Designing a nanobody against a YCII-related domain

How can a binder hold a surface where helices meet an exposed strand edge? The strand offers backbone hydrogen bonds, while the surrounding side chains mix small nonpolar patches with charges of both signs. The target presenting this problem is a YCII-related domain-containing protein from Hyphomicrobiales.

Target sequence: MLIVRLAYNAPGKENERAQNLAAHSAHLRSGMAKLLQSGPIYAADGERVGALIVFDAQDFAEVEAFSAADPFVSSGVYNEVRLMRWEKTIG

Starting nanobody: QVQLQESGGGVVGPGGSLRLACAFSGRTSGISLAAWFRQTPGEERDFVAAIIEADRSTSYGDFVEGRFTITRDNAKNTVNLQMNFLKPEDTADYYCAAFLRIAPGILRFYWGQGTQVTVSS

The predicted pose of the binder on its target:
Amino acid sequence: MLIVRLAYNAPGKENERAQNLAAHSAHLRSGMAKLLQSGPIYAADGERVGALIVFDAQDFAEVEAFSAADPFVSSGVYNEVRLMRWEKTIG
Amino acid sequence: QVQLQESGGGVVGPGGSLRLACAFSGRTSGISLAAWFRQTPGEERDFVAAIIEADRSTSYGDFVEGRFTITRDNAKNTVNLQMNFLKPEDTADYYCAAFLRIAPGILRFYWGQGTQVTVSS
Repeated sequence: MLIVRLAYNAPGKENERAQNLAAHSAHLRSGMAKLLQSGPIYAADGERVGALIVFDAQDFAEVEAFSAADPFVSSGVYNEVRLMRWEKTIG
Repeated sequence: QVQLQESGGGVVGPGGSLRLACAFSGRTSGISLAAWFRQTPGEERDFVAAIIEADRSTSYGDFVEGRFTITRDNAKNTVNLQMNFLKPEDTADYYCAAFLRIAPGILRFYWGQGTQVTVSS
């Protein structure tokens, strides 16, 4: 199934982000989960507020486990993660 | 809501040891990760240690250098930080945190109020 993950930045975590960016990137490319699309998300004023990933996963638990192992979660760069099943109808 | 209460902070000499504990109470189901952070005045919180609930795997901040051990006690519903070989630079407020599912598909960090550790020469 397709699962969308929205991850939202905690305020004031610029240093943690810089310190963990390489490990986070390695985690995304590790093959632990199948990522179809990934990228940052921005508010209307241009502020980076988080990231969106589309997973091809068996269930929500797989994406929860991937998120618990994410260096941006464990280091506190992300404060909140939202998971939703997604159904592609156009594209 | 989940509540997190830290204890075990105090004053210790260089090379000393302390054991911090964080008790979880209230709504504690759905914890996917428990962690410790630390903060000095005027600075952001630094990652210290995390333990993943599902497989008990652990991770540590680089500055830990093998001196700290995070453990999870399901019977007492606590997460603990054993700190050995403490240095003056370990002086900080130590915060417990949990990343948990609060509703289907929503996971969020919750934080304790902190416990002070002072390492004085």

Numbering runs sequentially along each chain, without an antibody scheme. All structures and changes in binding are computed, and none has been checked by experiment. Each mutant is compared with the parent, the best design so far.

1. What does G105E/R108K do in the nanobody's CDR3? It scores far below the parent. G105 had a backbone hydrogen bond to target L83, and R108 a salt bridge to target E80. Lysine keeps the charge, yet the mutant cannot be placed reliably, and neither mutation can be singled out.

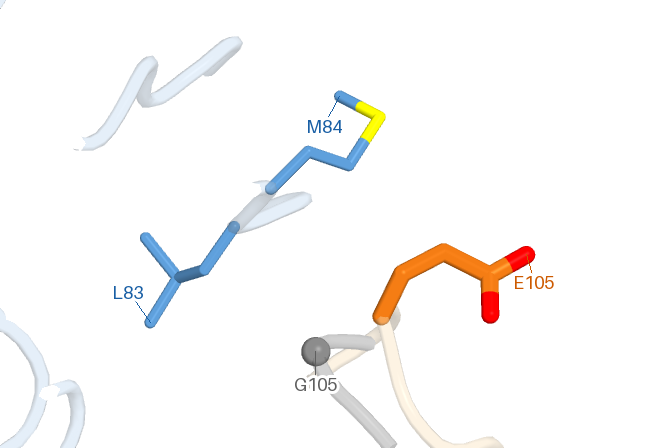
G105E near target L83 and M84, with the old side chain gray, the new one orange and target residues blue. Here and below, any dashes link polar atoms that lie close in one sampled model; a bond that most other predictions lack is treated as absent in the text.

2. How does I106T/L107S fare in the same loop? The predicted loss is large. T106 still touches target E80 but gives up R82. S107 keeps the backbone bond to target V81 but loses leucine's packing against E64, V81 and L83. Small polar side chains probably cover this strand too poorly.

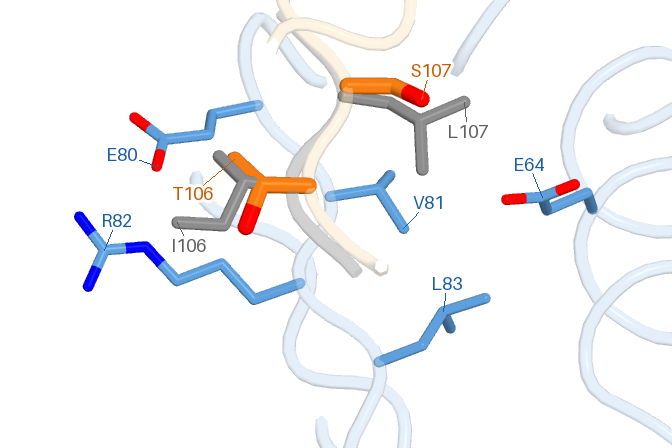
I106T/L107S with target E64, E80, V81, R82 and L83.

3. What about F109R, further along CDR3? It is expected to enhance affinity and becomes the parent. Phenylalanine rested against target V73. Arginine instead hydrogen-bonds to the backbone of target V73 and Y78, while the main-chain bond to N79 survives. A long hydrogen-bond donor plausibly suits these exposed backbone groups.

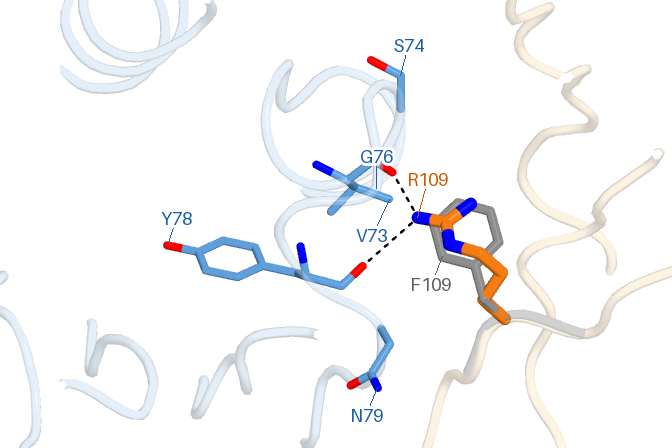
F109R with target V73, S74, G76, Y78 and N79.

4. What follows from G105E/R109Y, both in CDR3? A predicted gain, and both mutations are carried forward. E105 keeps the backbone bond to target L83 and adds contact with R82 and M84. Y109 trades arginine's hydrogen bonds for one to the backbone of target A68, and lies against A68, V73 and S74. The binder shifts, bringing its S32 into a hydrogen bond with target E64. Broader packing may explain the gain, though the credit cannot be divided.

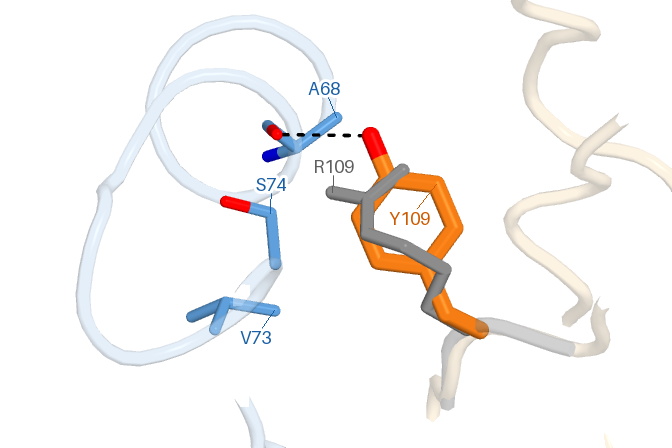
R109Y with target A68, V73 and S74, the old binder overlaid on the new pose.

5. How does CDR3 respond to F99R/Y109P? The predicted effect is strongly negative, and no dependable binding mode emerges. F99 covered target E64, S67, A68 and V73, and Y109 shared part of that patch. Both aromatic rings go at once, with a charge and a backbone constraint in their place, so either change could be responsible.

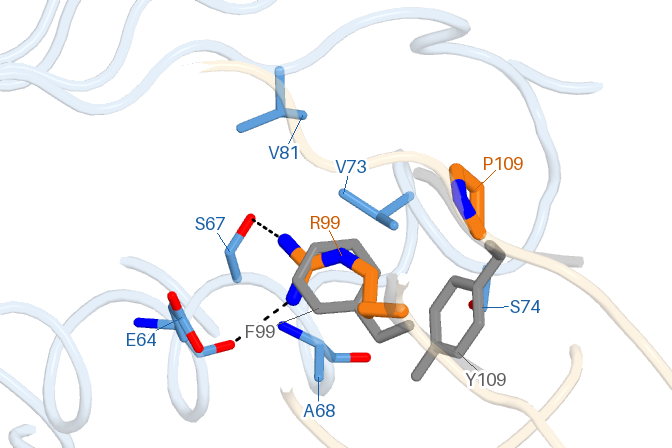
F99R/Y109P with target E64, S67, A68, V73, S74 and V81.

6. What happens with I52P in CDR2? It is computed to be highly unfavorable. I52 only grazed target A65, so lost contact hardly explains why the mutant's placement becomes uncertain. Isoleucine may help maintain the nanobody's own local structure.

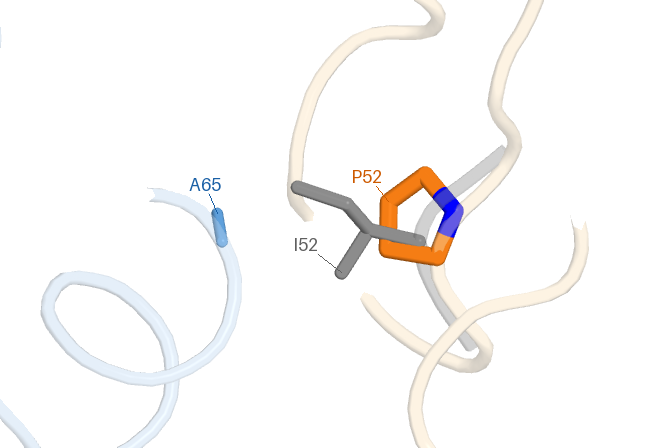
I52P near target A65, with the mutant overlaid on the parent's pose.

7. Where does E105F in CDR3 land? Far below the parent. Phenylalanine retains the backbone bond to target L83 and the contact with M84, but no longer touches R82. A negative charge may suit the neighborhood of that arginine better than a ring does, although E105 had no modelled salt bridge.

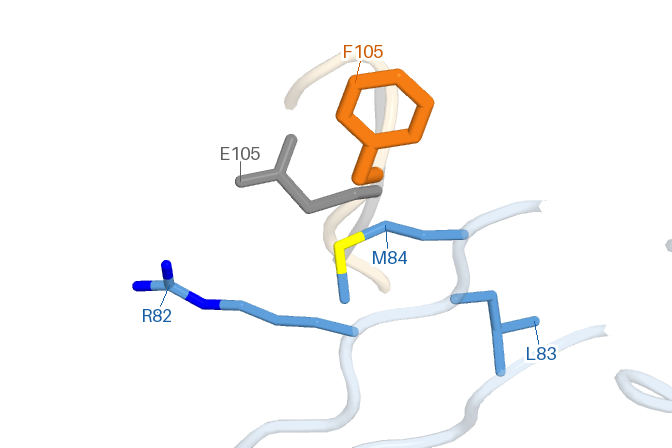
E105F with target R82, L83 and M84.

8. What is the effect of L107Y in CDR3? It is expected to reduce affinity. Tyrosine keeps leucine's contacts with target E64 and L83 and the backbone bond to V81, and adds a hydrogen bond to E64. However, the binder moves: its S32 loses the bond to target E64, and its F99 leaves E64 and S67. The bulkier ring seems to cost more nearby than it adds.

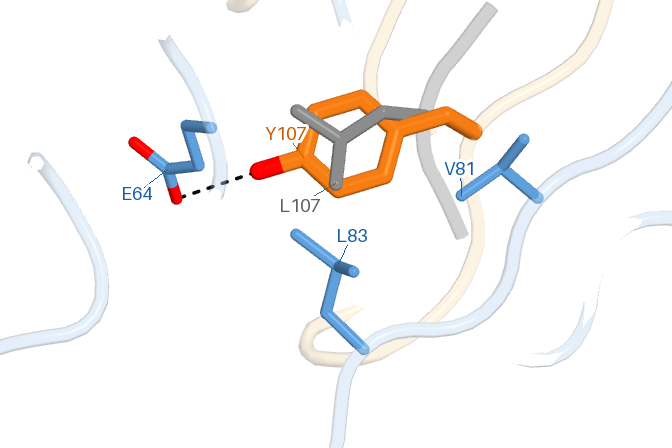
L107Y with target E64, V81 and L83.

9. And L107V at the same position? The predicted effect is positive, making this the new parent. Valine preserves the contacts with target E64 and L83 and the bond to V81. Elsewhere, binder L33 reaches target E64 and framework R45 gains a backbone hydrogen bond with target S74, while binder E105 leaves target R82 and binder Y109 loses its bond to target A68. A compact, strand-favoring hydrophobic residue may let the loop settle more comfortably.

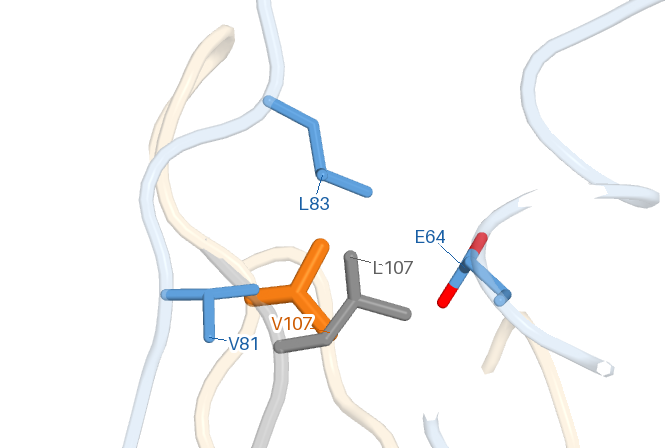
L107V with target E64, V81 and L83.

10. What does the neighboring I106K bring? A large predicted loss, with no trustworthy model of the complex. I106 lay against target E80 and R82. Lysine could in principle pair with the glutamate, but it also brings like charge toward the arginine and removes a branched hydrophobic surface.

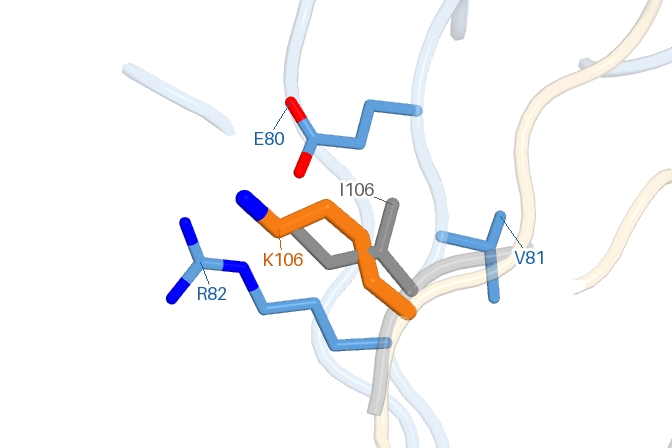
I106K with target E80, V81 and R82.

11. How does S32N/I106V, spanning CDR1 and CDR3, compare? It scores well below the parent, by a wide margin. S32 hydrogen-bonded to target E64, and I106 contacted target E80 and R82. Both substitutions look mild, yet the binding geometry is left unresolved, and their effects cannot be separated.

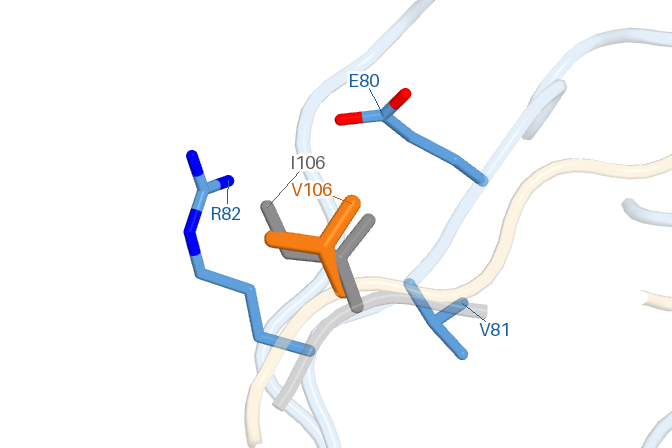
I106V with target E80, V81 and R82, the mutant overlaid on the parent's pose.

12. What comes of I102L/E105G in CDR3? The pair is expected to reduce affinity sharply. I102 brushed target E80, whereas leucine makes no lasting contact. G105 keeps the backbone bond to target L83 but loses M84. Framework E44 and R45 also lose their hydrogen bonds to target N20 and S74. Glycine may loosen the loop, though I102L could contribute.

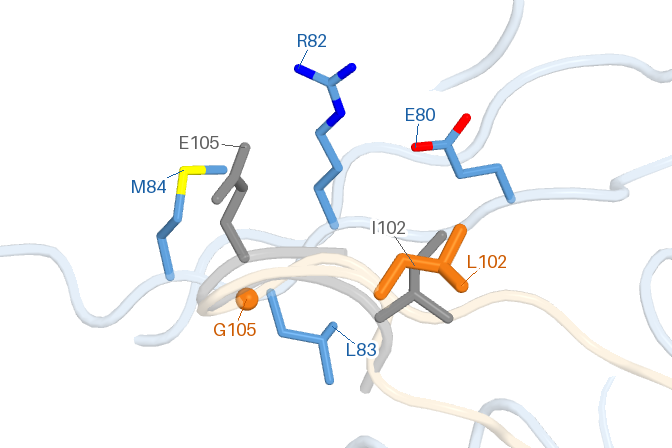
I102L/E105G with target E80, R82, L83 and M84.

13. What does S32W do in CDR1? Its predicted effect is strongly negative. Serine's small hydroxyl bonded to target E64, and with tryptophan the model finds no convincing arrangement. The large ring probably does not fit so close to the helix.

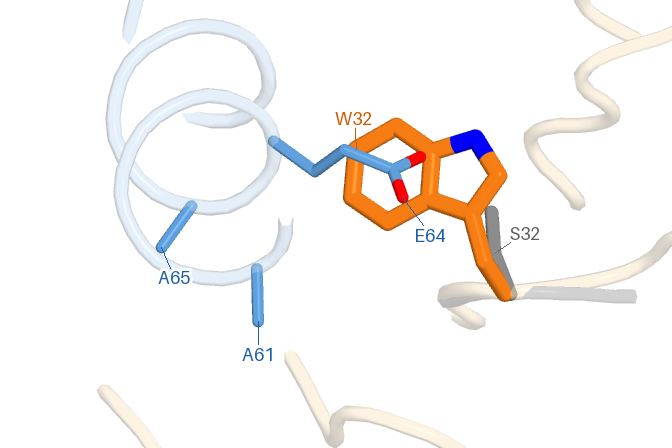
S32W with target A61, E64 and A65, the mutant overlaid on the parent's pose.

14. How does L33N/I52W, across CDR1 and CDR2, turn out? It is computed to be very unfavorable, and the complex is poorly defined. L33 sat against target E64 and A68, and I52 against target A61. Added polarity at one position or added bulk at the other could spoil the fit to this alanine-rich helix.

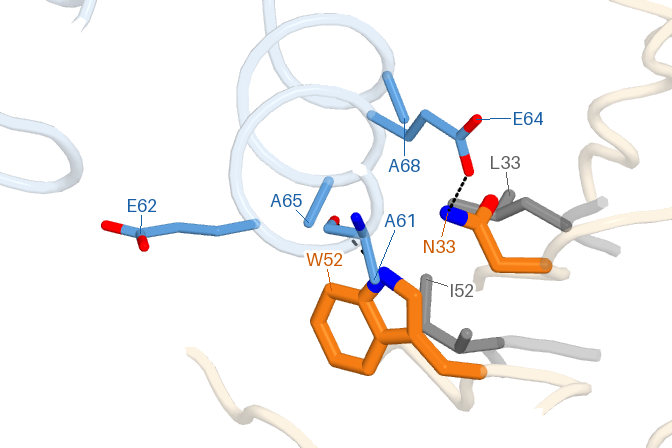
L33N/I52W with target A61, E62, E64, A65 and A68.

15. What about S32Y in CDR1? This mutant scores far below the parent and has no reliable placement. Tyrosine offers a hydroxyl, like the serine that bonded to target E64, but holds it much farther out. Together with the asparagine and tryptophan mutants, this suggests that size matters here.

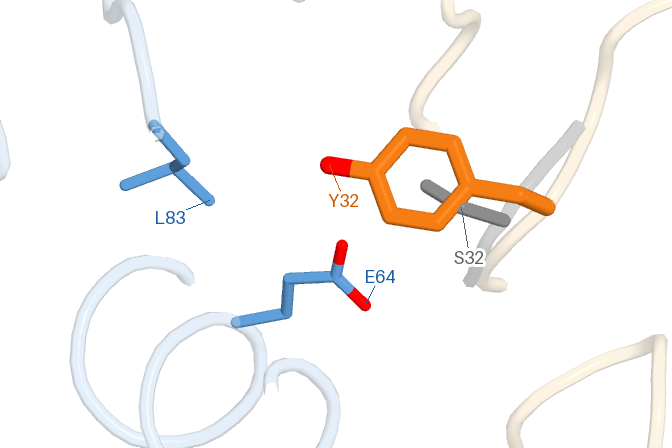
S32Y with target E64 and L83.

16. What does I52T do in CDR2? It brings a large predicted loss, leaving the binder's position in doubt. Threonine keeps isoleucine's branching but is shorter and more polar. The modest contact with target A61 explains little, so, as with proline, the cause may lie within the nanobody.

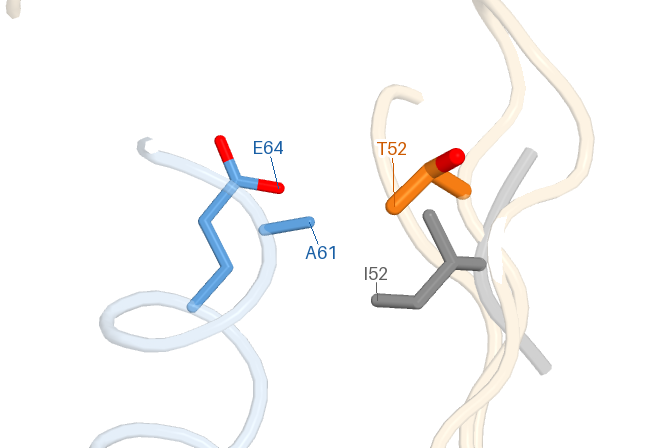
I52T with target A61 and E64.

The best design overall is mutant 9, which carries G105E/L107V/F109Y relative to the start. It scores far above the starting nanobody, and its interface is modelled with confidence.

Final nanobody: QVQLQESGGGVVGPGGSLRLACAFSGRTSGISLAAWFRQTPGEERDFVAAIIEADRSTSYGDFVEGRFTITRDNAKNTVNLQMNFLKPEDTADYYCAAFLRIAPEIVRYYWGQGTQVTVSS

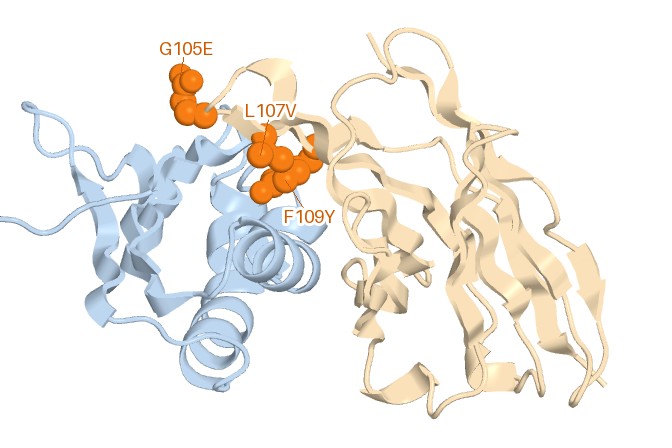
The final complex, with the target pale blue, the binder pale orange and side chains that differ from the start as orange spheres.

What does this target want from a binder? The predictions favor a CDR3 that pairs with the strand edge, through backbone bonds from binder E105, V107 and Y109 to target L83, V81 and N79. They favor glutamate at 105, isoleucine at 106, a compact hydrophobic residue at 107 and tyrosine at 109, which finally lies against target V73 and Y78 through V81. Binder R101 and R108 supply salt bridges to target E64 and E80.

On the helices, the preferred design keeps a small serine at binder position 32 for target E64, and nonpolar L33, F37, F47, I52 and F99 over the patches around target A61, A68, A69, V73 and S74. Framework E44 and R45 add hydrogen bonds to target N20 and S74. The predictions argue against aromatic rings at binder positions 32, 105 and 107, lysine at 106, and proline or threonine at 52. They also caution against making 106 and 107 small and polar together, or removing the rings at 99 and 109 together.